# A two-helix minibinder on a bacterial thioesterase domain

The surface that this minibinder covers, on a bacterial thioesterase domain-containing protein, changes character from end to end. It runs from a leucine-rich N-terminal stretch, across a hydrophobic patch and a neighboring loop, to a group of arginines near the C-terminal tail. Every structure and outcome here is a model's prediction, and nothing has been measured.

Target sequence: MSHPALAPLLPPDNGFRSLLGFRVLSWGDGRASIELEIGPQHLNAAGVLHGGVYAALLDAACGLCGTWRPLGETPRACVTLSLTTSFTRQISAGRICAVATRRSQGRRIYHASAEVLDEQQRLLAFGEACLRYRGAPE

Starting binder: SPDDLTLEEVLFIANFASWLAVGDKFRNVYLDESLSDDEIDEKIAKEGKEIEEDIVRRALEVYEEQERRNQ

The predicted pose of the binder on its target:
Amino acid sequence: MSHPALAPLLPPDNGFRSLLGFRVLSWGDGRASIELEIGPQHLNAAGVLHGGVYAALLDAACGLCGTWRPLGETPRACVTLSLTTSFTRQISAGRICAVATRRSQGRRIYHASAEVLDEQQRLLAFGEACLRYRGAPE
Amino acid sequence: SPDDLTLEEVLFIANFASWLAVGDKFRNVYLDESLSDDEIDEKIAKEGKEIEEDIVRRALEVYEEQERRNQ
């Protein structure tokens, strides 16, 4: 999510998030959801959503869901160690949402699962990730 | 105004902006073979906290300016 008055707080946007154009809908302890409005840049040659876009959304949601902290607490970052993706339904237009949940957490490693849903809540893809925390584990 | 933000929205954006900034700043630190895992973790925690404090302060300044205009 962005707002013109707060846009200067965001890092320079020359990265993957801007390339895809997703926005964060919700974010809390062990959960996150992100939204993507499908545009022509997201489609493959057959005119359907590219498989790589599903994987990117699953990865982003999984990374967000395990790294949320209340403001003022020690920040955490993560790197993805593995990501699985299973594709269940094609789509070519509209809004899609990736929803992730942390499934387990140790001191250095956490696991998350995520699903990509269309506006009718139909499953488009799902996956799971293993991620390593960076920053002070507490 | 329909463009005005609630405090909750400002803090949400600040938290997310902090997360992005920490991730972007330390992308290369994840690959720095001269640092131990503990050294990398400490660097991220310390510098990430500084980044977050700066972003939160600036976000609240935006919110306070909005509130002054609405009084």
């Amino acid at each position: 999510m962005s707002h013109p008055a707060l846009a200067p707080l965001l890092p320079p946007d020359n990265g993957f998030r801007s390339l895809l154009g997703f926005r964060v809908l919700s974010w809390g302890d062990g959960r996150a959801s992100i939204e993507l409005e499908i545009g022509p840049q997201h489609l493959n040659a057959a005119g359907v959503l590219h498989g790589g876009v599903y994987a990117a959304l699953l990865d982003a949601a999984c990374g967000l869901c395990g790294t949320w902290r209340p403001l003022g607490e020690t920040p955490r970052a993560c790197v993805t160690l593995s990501l699985t993706t299973s594709f269940t339904r094609q789509i070519s237009a509209g809004r899609i949402c990736a929803v992730a949940t942390r499934r387990s957490q140790g001191r250095r490693i956490y696991h998350a699962s995520a699903e990509v849903l269309d506006e009718q809540q139909r499953l488009l893809a799902f996956g799971e990730a293993c991620l390593r925390y960076r920053g002070a584990p507490e | 105004s329909p463009d005005d933000l609630t405090l909750e929205e400002v803090l949400f954006i600040a938290n997310f902006a902090s997360w992005l900034a920490v991730g972007d700043k330390f992308r290369n630190v994840y690959l720095d073979e001269s640092l131990s895992d503990d050294e990398i973790d400490e660097k991220i925690a310390k510098e990430g906290k500084e980044i977050e404090e700066d972003i939160v302060r600036r976000a609240l300044e935006v919110y306070e300016e909005q509130e002054r205009r609405n009084q």

Each trial modifies the best design so far, called the current lead, which at first is the starting binder.

## The two ends of the interface

Trial 1 combines L20E and I40E. In the binder's first helix, L20 rests against target P11 and R17, while I40, in the second, grazes target R134. Computed against the current lead, the pair is about flat for binding and is not kept. E20 retains both neighbors and adds a salt bridge to R17. E40 pairs with R134, but binder D37 and D41 lose their bridges to it, so gains and losses may cancel.

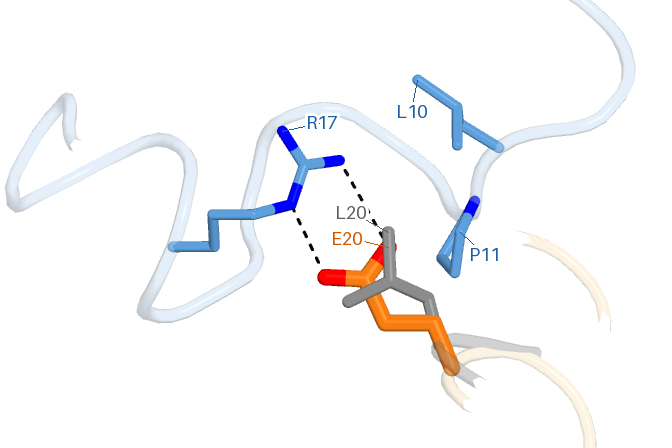
L20E beside target P11 and R17, with the old side chain gray, the new one orange and target residues blue. Only one of the repeated predictions is pictured each time, with dashes for its possible hydrogen bonds; a bond that most other predictions lack is treated as absent in the text.

Trial 2, Y30F, removes the hydroxyl from a first-helix ring lying against target V79 and R134. The variant is predicted to preserve affinity, and the lead stands. F30 meets target R76, A77 and R134, with a backbone hydrogen bond to the last, while binder W19 moves its hydrogen bond from target T67 to the backbone of R76. The hydroxyl appears dispensable here.

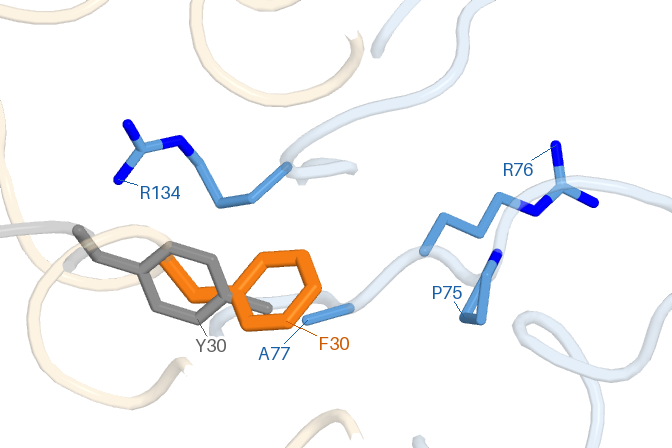
Y30F near target R76, A77 and R134, with the old binder overlaid on the new pose.

For trial 3, consider V62I, late in the second helix, where valine touches target A5 and L6. It leaves modelled binding about the same and is set aside. Isoleucine additionally reaches target L9, but that leucine already has several binder partners, which may explain why another adds little.

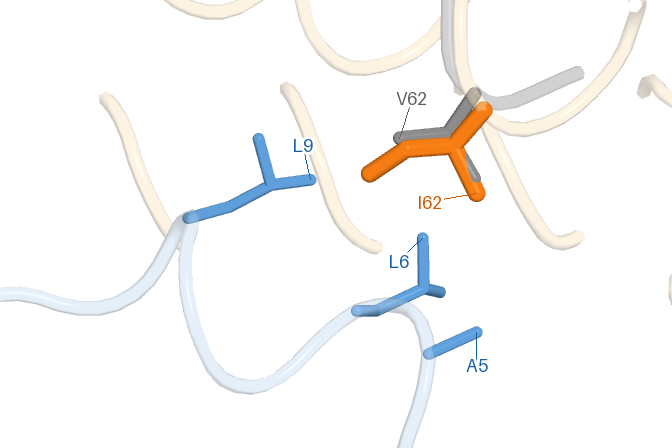
V62I with target A5, L6 and L9.

Trial 4 makes I44Q, replacing a second-helix side chain that leans on target R134 and G135. The computed outcome is level with the current lead, which stays. Glutamine only skims these residues and target P75 to A77. Binder V22 and E52 gain contact with P75 as D37 and D41 lose their salt bridges to target R134, plausibly an even exchange.

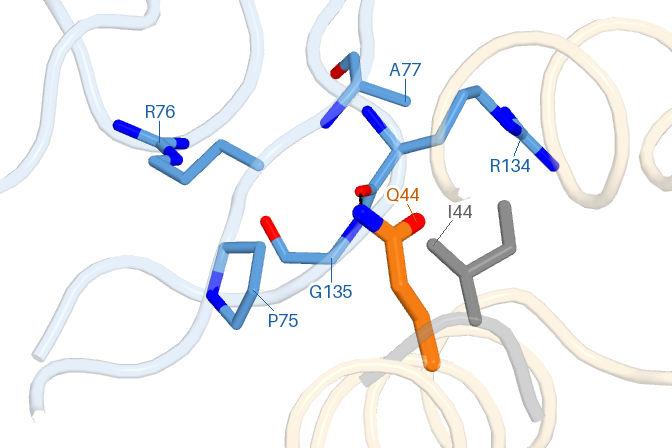
I44Q among target P75, R76, A77, R134 and G135.

Trial 5 repeats I44Q alongside D3Q, in the binder's opening loop, where D3 has a backbone hydrogen bond with target H3. This variant is expected to retain similar affinity and is not adopted. The H3 bond survives, as a main-chain interaction can. Q44 now lies against target R134 and G135 and bonds to the R134 backbone, suggesting that the site accepts polar and nonpolar side chains alike.

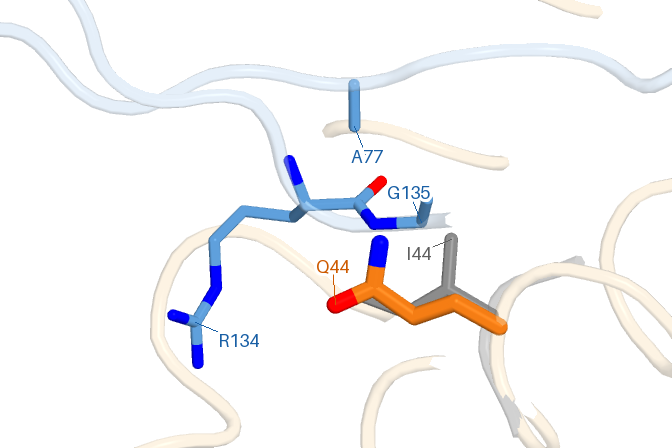
I44Q beside target A77, R134 and G135.

## The middle of the first helix

In trial 6, take W19Q. The binder's tryptophan sits against target W27 and L64 and hydrogen-bonds to T67. Predicted binding becomes far worse, and the change is rejected. The variant cannot be placed reliably on the target. Glutamine can also donate a hydrogen bond, so the likely loss is the indole's broad nonpolar face.

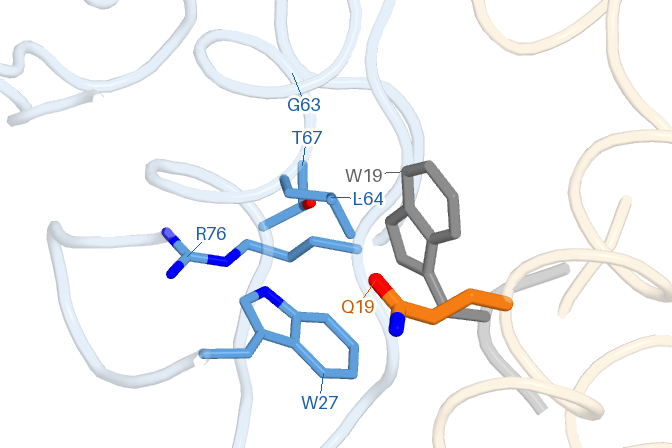
W19Q overlaid on the earlier pose, with target W27, L64 and T67.

Trial 7 joins A21E and I40V, at binder residues that lightly brush target P11 and R134, respectively. Relative to the current lead, the computed effect is strongly negative, and both are dropped. No dependable pose emerges, and such faint original contacts do not explain the loss or identify the change responsible.

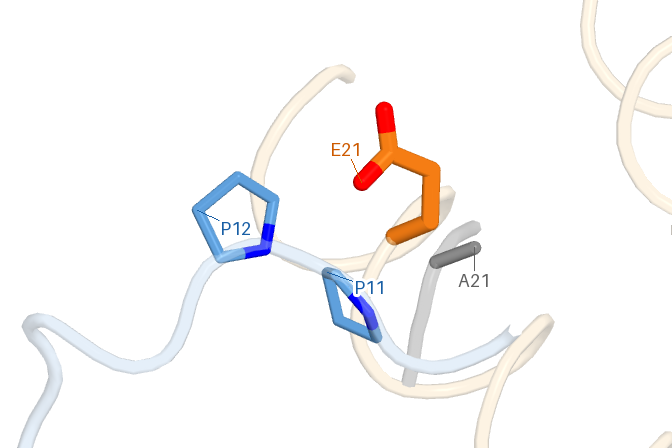
A21E overlaid on the earlier pose, near target P11 and P12.

## Along the second helix and its neighbors

Trial 8 introduces D41L and G48L in the second helix. D41 forms salt bridges with target R108 and R134, touches G135 and bonds to its backbone; G48 just reaches target P75. The variant is predicted to lower affinity greatly and is discarded. Its placement is uncertain. Leucine might remove needed hydrogen bonding at 41 or crowd the target loop at 48.

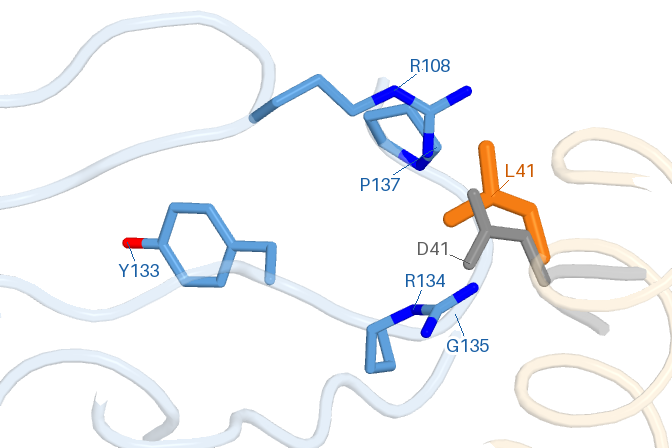
D41L overlaid on the earlier pose, with target R108, R134 and G135.

For trial 9, consider D41N alone, which turns the same aspartate, the partner of target R108, R134 and G135, into a neutral amide. Modelled binding improves greatly, and this becomes the current lead. N41 gives up the salt bridges, settles against target T74 and G135, and hydrogen-bonds to the backbone of A136.

Elsewhere, binder V22 meets target P75, binder Y30 bonds to that proline's backbone, and binder W19 switches from target T67 to the R76 backbone. A neutral, polar residue probably lets the binder sit better along the loop and tail. The V22 and W19 shifts also accompany Y30F, so they seem insufficient to explain the gain.

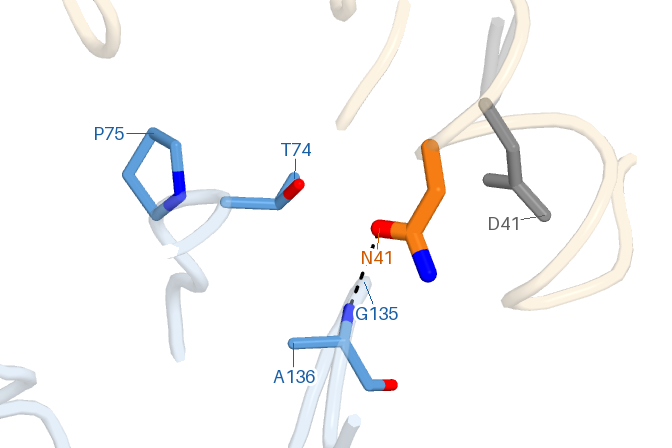
D41N with target T74, G135 and A136, the old binder overlaid on the new pose.

Trial 10 enlarges a residue on each helix with I13Y and A59W. Binder I13 contacts target L6, and A59 lies at the fringe of L6 and L9. Computed binding falls far below that of the current lead, so neither is retained. There is no trustworthy pose, but one or both rings may be too large to fit beside the target's N-terminal helix.

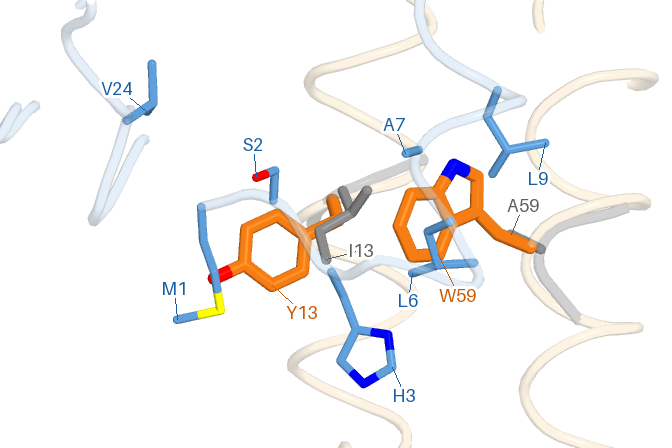
I13Y and A59W overlaid on the earlier pose, around target M1, L6 and L9.

Trial 11 pairs L31M, at the end of the first helix, with G48A in the second. Neither position holds a consistent target contact in the current lead. The variant is predicted to enhance affinity, and both changes carry forward with D41N. M31 reaches target V79 and A48 meets P75. Flexible methionine may find extra nonpolar surface, while alanine may fill a small gap and steady the helix without leucine's bulk. Their contributions cannot be separated.

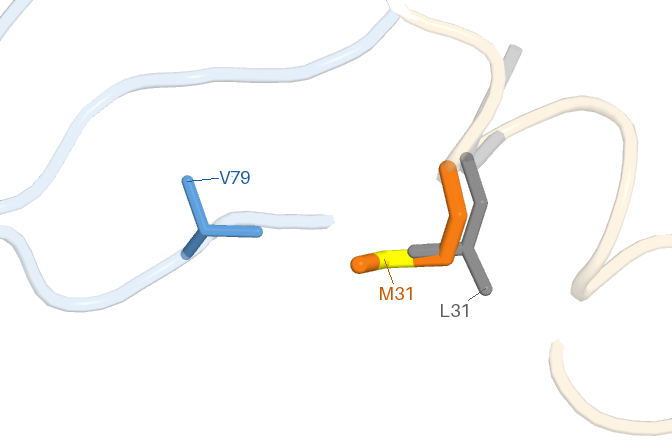
L31M beside target V79.

In trial 12, take A17Y with E52W. First-helix A17 touches target L9 and L10; second-helix E52 lies on target L71 and bonds to the G72 backbone. Expected binding hardly moves, and the lead is unchanged. Y17 spreads onto target L6 and P11 as well, while W52 covers L71 and G72 without the hydrogen bond. Added packing may merely offset what is lost.

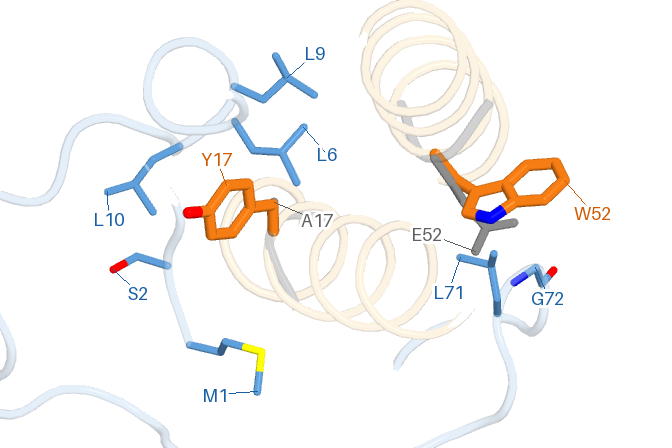
A17Y and E52W with target L6, L9, L10, L71 and G72.

## The aromatic face and the connecting loop

Trial 13 makes F12W and L35W. First-helix F12 contacts target M1, S26 and W27, and L35, in the loop between the helices, has a backbone hydrogen bond with target R134. Against the current lead, computed binding is far poorer, and the pair is abandoned. No convincing pose is found. Either tryptophan could be too bulky for its site.

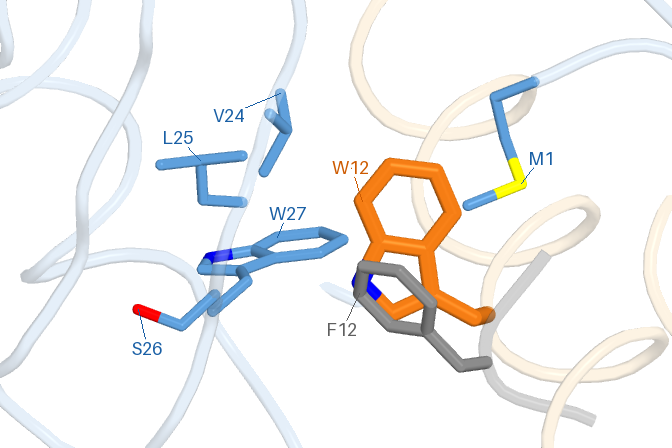
F12W near target M1, S26 and W27.

Trial 14 combines F12E, removing that ring from target M1, S26 and W27, with K43A, at a second-helix position lacking any stable target contact. The variant is predicted to raise affinity, and both changes enter the current lead. E12 scarcely reaches M1, A43 still has no steady partner, and binder R58 gains a hydrogen bond to the backbone of target P8. These contacts explain little, though the ring is apparently unnecessary. Glutamate may suit an exposed edge, or alanine may stabilize the helix.

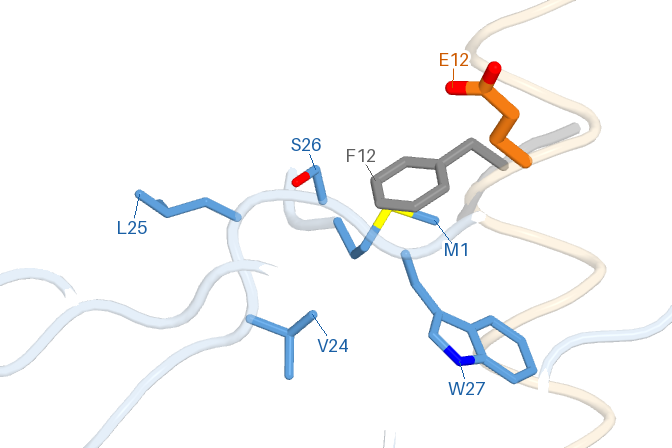
F12E with target M1, V24, S26 and W27.

For trial 15, consider A17Y with W19N. Binder A17 adjoins target L9 and L10, while W19 nestles against W27, L64 and T67 and bonds to the R76 backbone. Modelled binding worsens sharply, and the lead stays. The variant has no reliable pose. Since A17Y is tolerated in trial 12 and W19Q alone is very damaging, loss of the indole is the likelier cause.

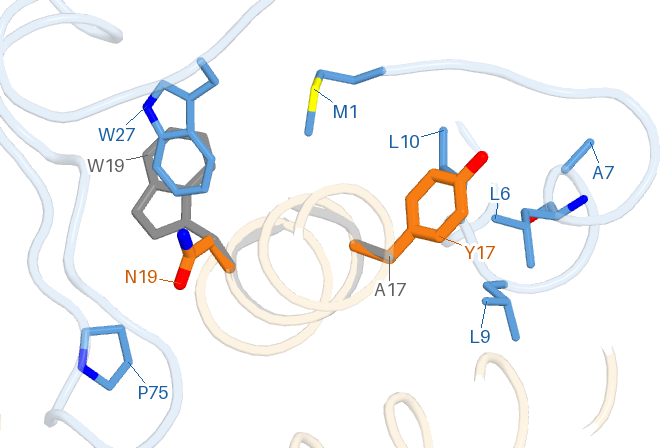
W19N and A17Y overlaid on the earlier pose, with target L9, L10, W27 and P75.

Trial 16 replaces two binder glutamates through E33I and E42K. Loop residue E33 only brushes target R132 and R134, and second-helix E42 has no persistent target contact. The computed result is essentially flat, and neither is kept. I33 stays marginal and K42 finds no steady partner, although binder D37 gains a salt bridge to R132. Both positions are probably too peripheral to matter much.

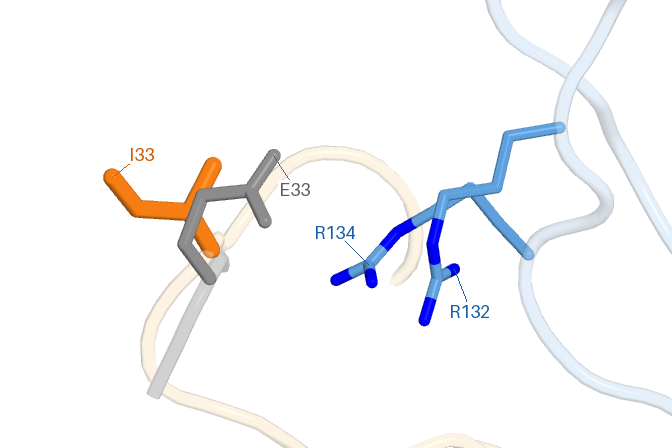
E33I near target R132 and R134.

Trial 17, F16Y, adds a hydroxyl to a first-helix ring resting on target M1, V24 and W27. The variant is modelled as affinity-preserving and does not replace the lead. Tyrosine keeps the same partners, suggesting that the shared ring does the work.

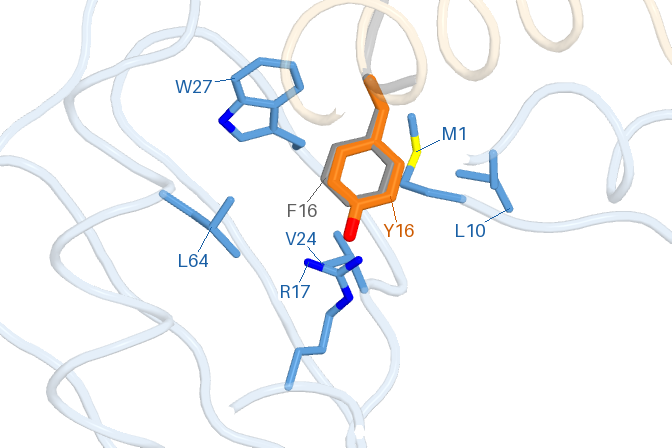
F16Y against target M1, V24 and W27.

In trial 18, take L35F, at the binder loop residue linked to target R134 by a backbone hydrogen bond. Predicted binding is much the same, and leucine remains. F35 keeps the bond and adds no packing, so the main chain seems to matter most. This tolerance casts some suspicion on F12W in trial 13, although tryptophan at 35 would be larger still.

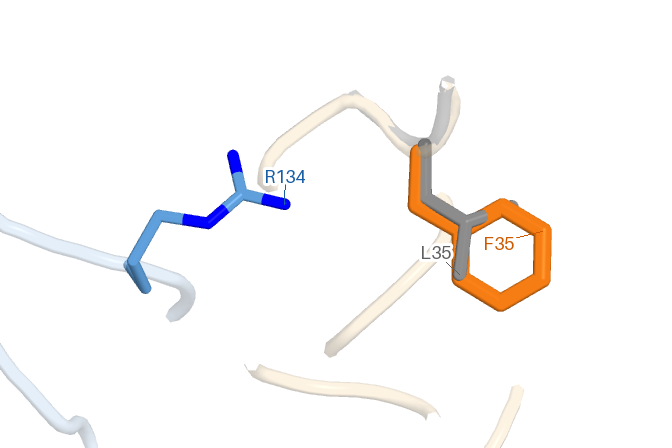
L35F beside target R134.

Trial 19 combines L20F and Y30P in the first helix. L20 contacts target L10, P11 and R17; Y30 lies along target R76, A77 and R134, with hydrogen bonds involving P75 and R134. The computed outcome is strongly negative for binding, and the pair is rejected. No pose is secure. Proline removes the ring and the backbone NH and may distort the helix, but crowding by F20 cannot be excluded.

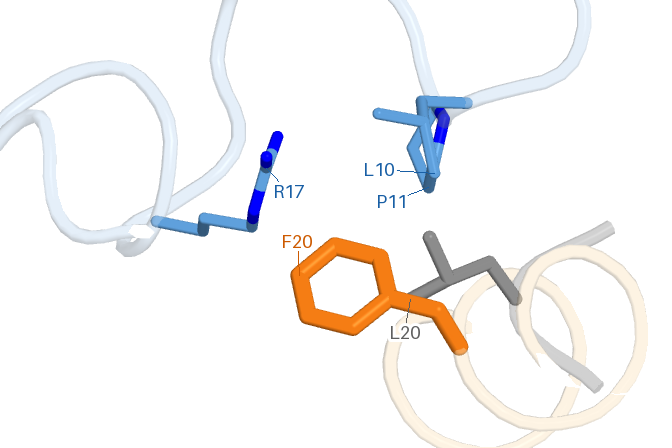
L20F with target L10, P11 and R17.

## The interface as a whole

The best design overall comes from trial 14 and carries F12E, L31M, D41N, K43A and G48A. It is predicted to bind far better than the starting binder, with a confidently modelled interface.

Final binder: SPDDLTLEEVLEIANFASWLAVGDKFRNVYMDESLSDDEINEAIAKEAKEIEEDIVRRALEVYEEQERRNQ

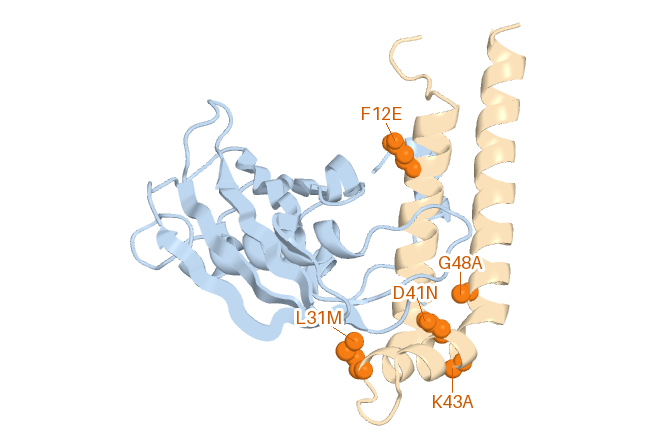
The whole final complex, with the target pale blue, the binder pale orange and side chains that differ from the start as orange spheres.

The predictions favor a hydrophobic first-helix face anchored by binder W19 on target W27, L64 and T67, with either phenylalanine or tyrosine at 16. Binder L5, I13, A17, L20, I55 and V62 cover the target's N-terminal stretch, while L11, N15, E52 and V56 surround target L71. Along the target's loop and tail, the favored binder has an aromatic ring at 30, backbone hydrogen bonds with target R134 and, most clearly, neutral, polar asparagine at 41. Methionine at 31 with alanine at 48, and glutamate at 12 with alanine at 43, are supported only as pairs.

The predictions argue against replacing W19 with a smaller polar residue. They also disfavor large rings at 13 and 59 together, leucines at 41 and 48, tryptophans at 12 and 35, A21E with I40V, and L20F with Y30P. New salt bridges and wider packing do not reliably improve predicted binding, whereas the clearest gain comes from a polar side chain that meets the backbone of the target's tail.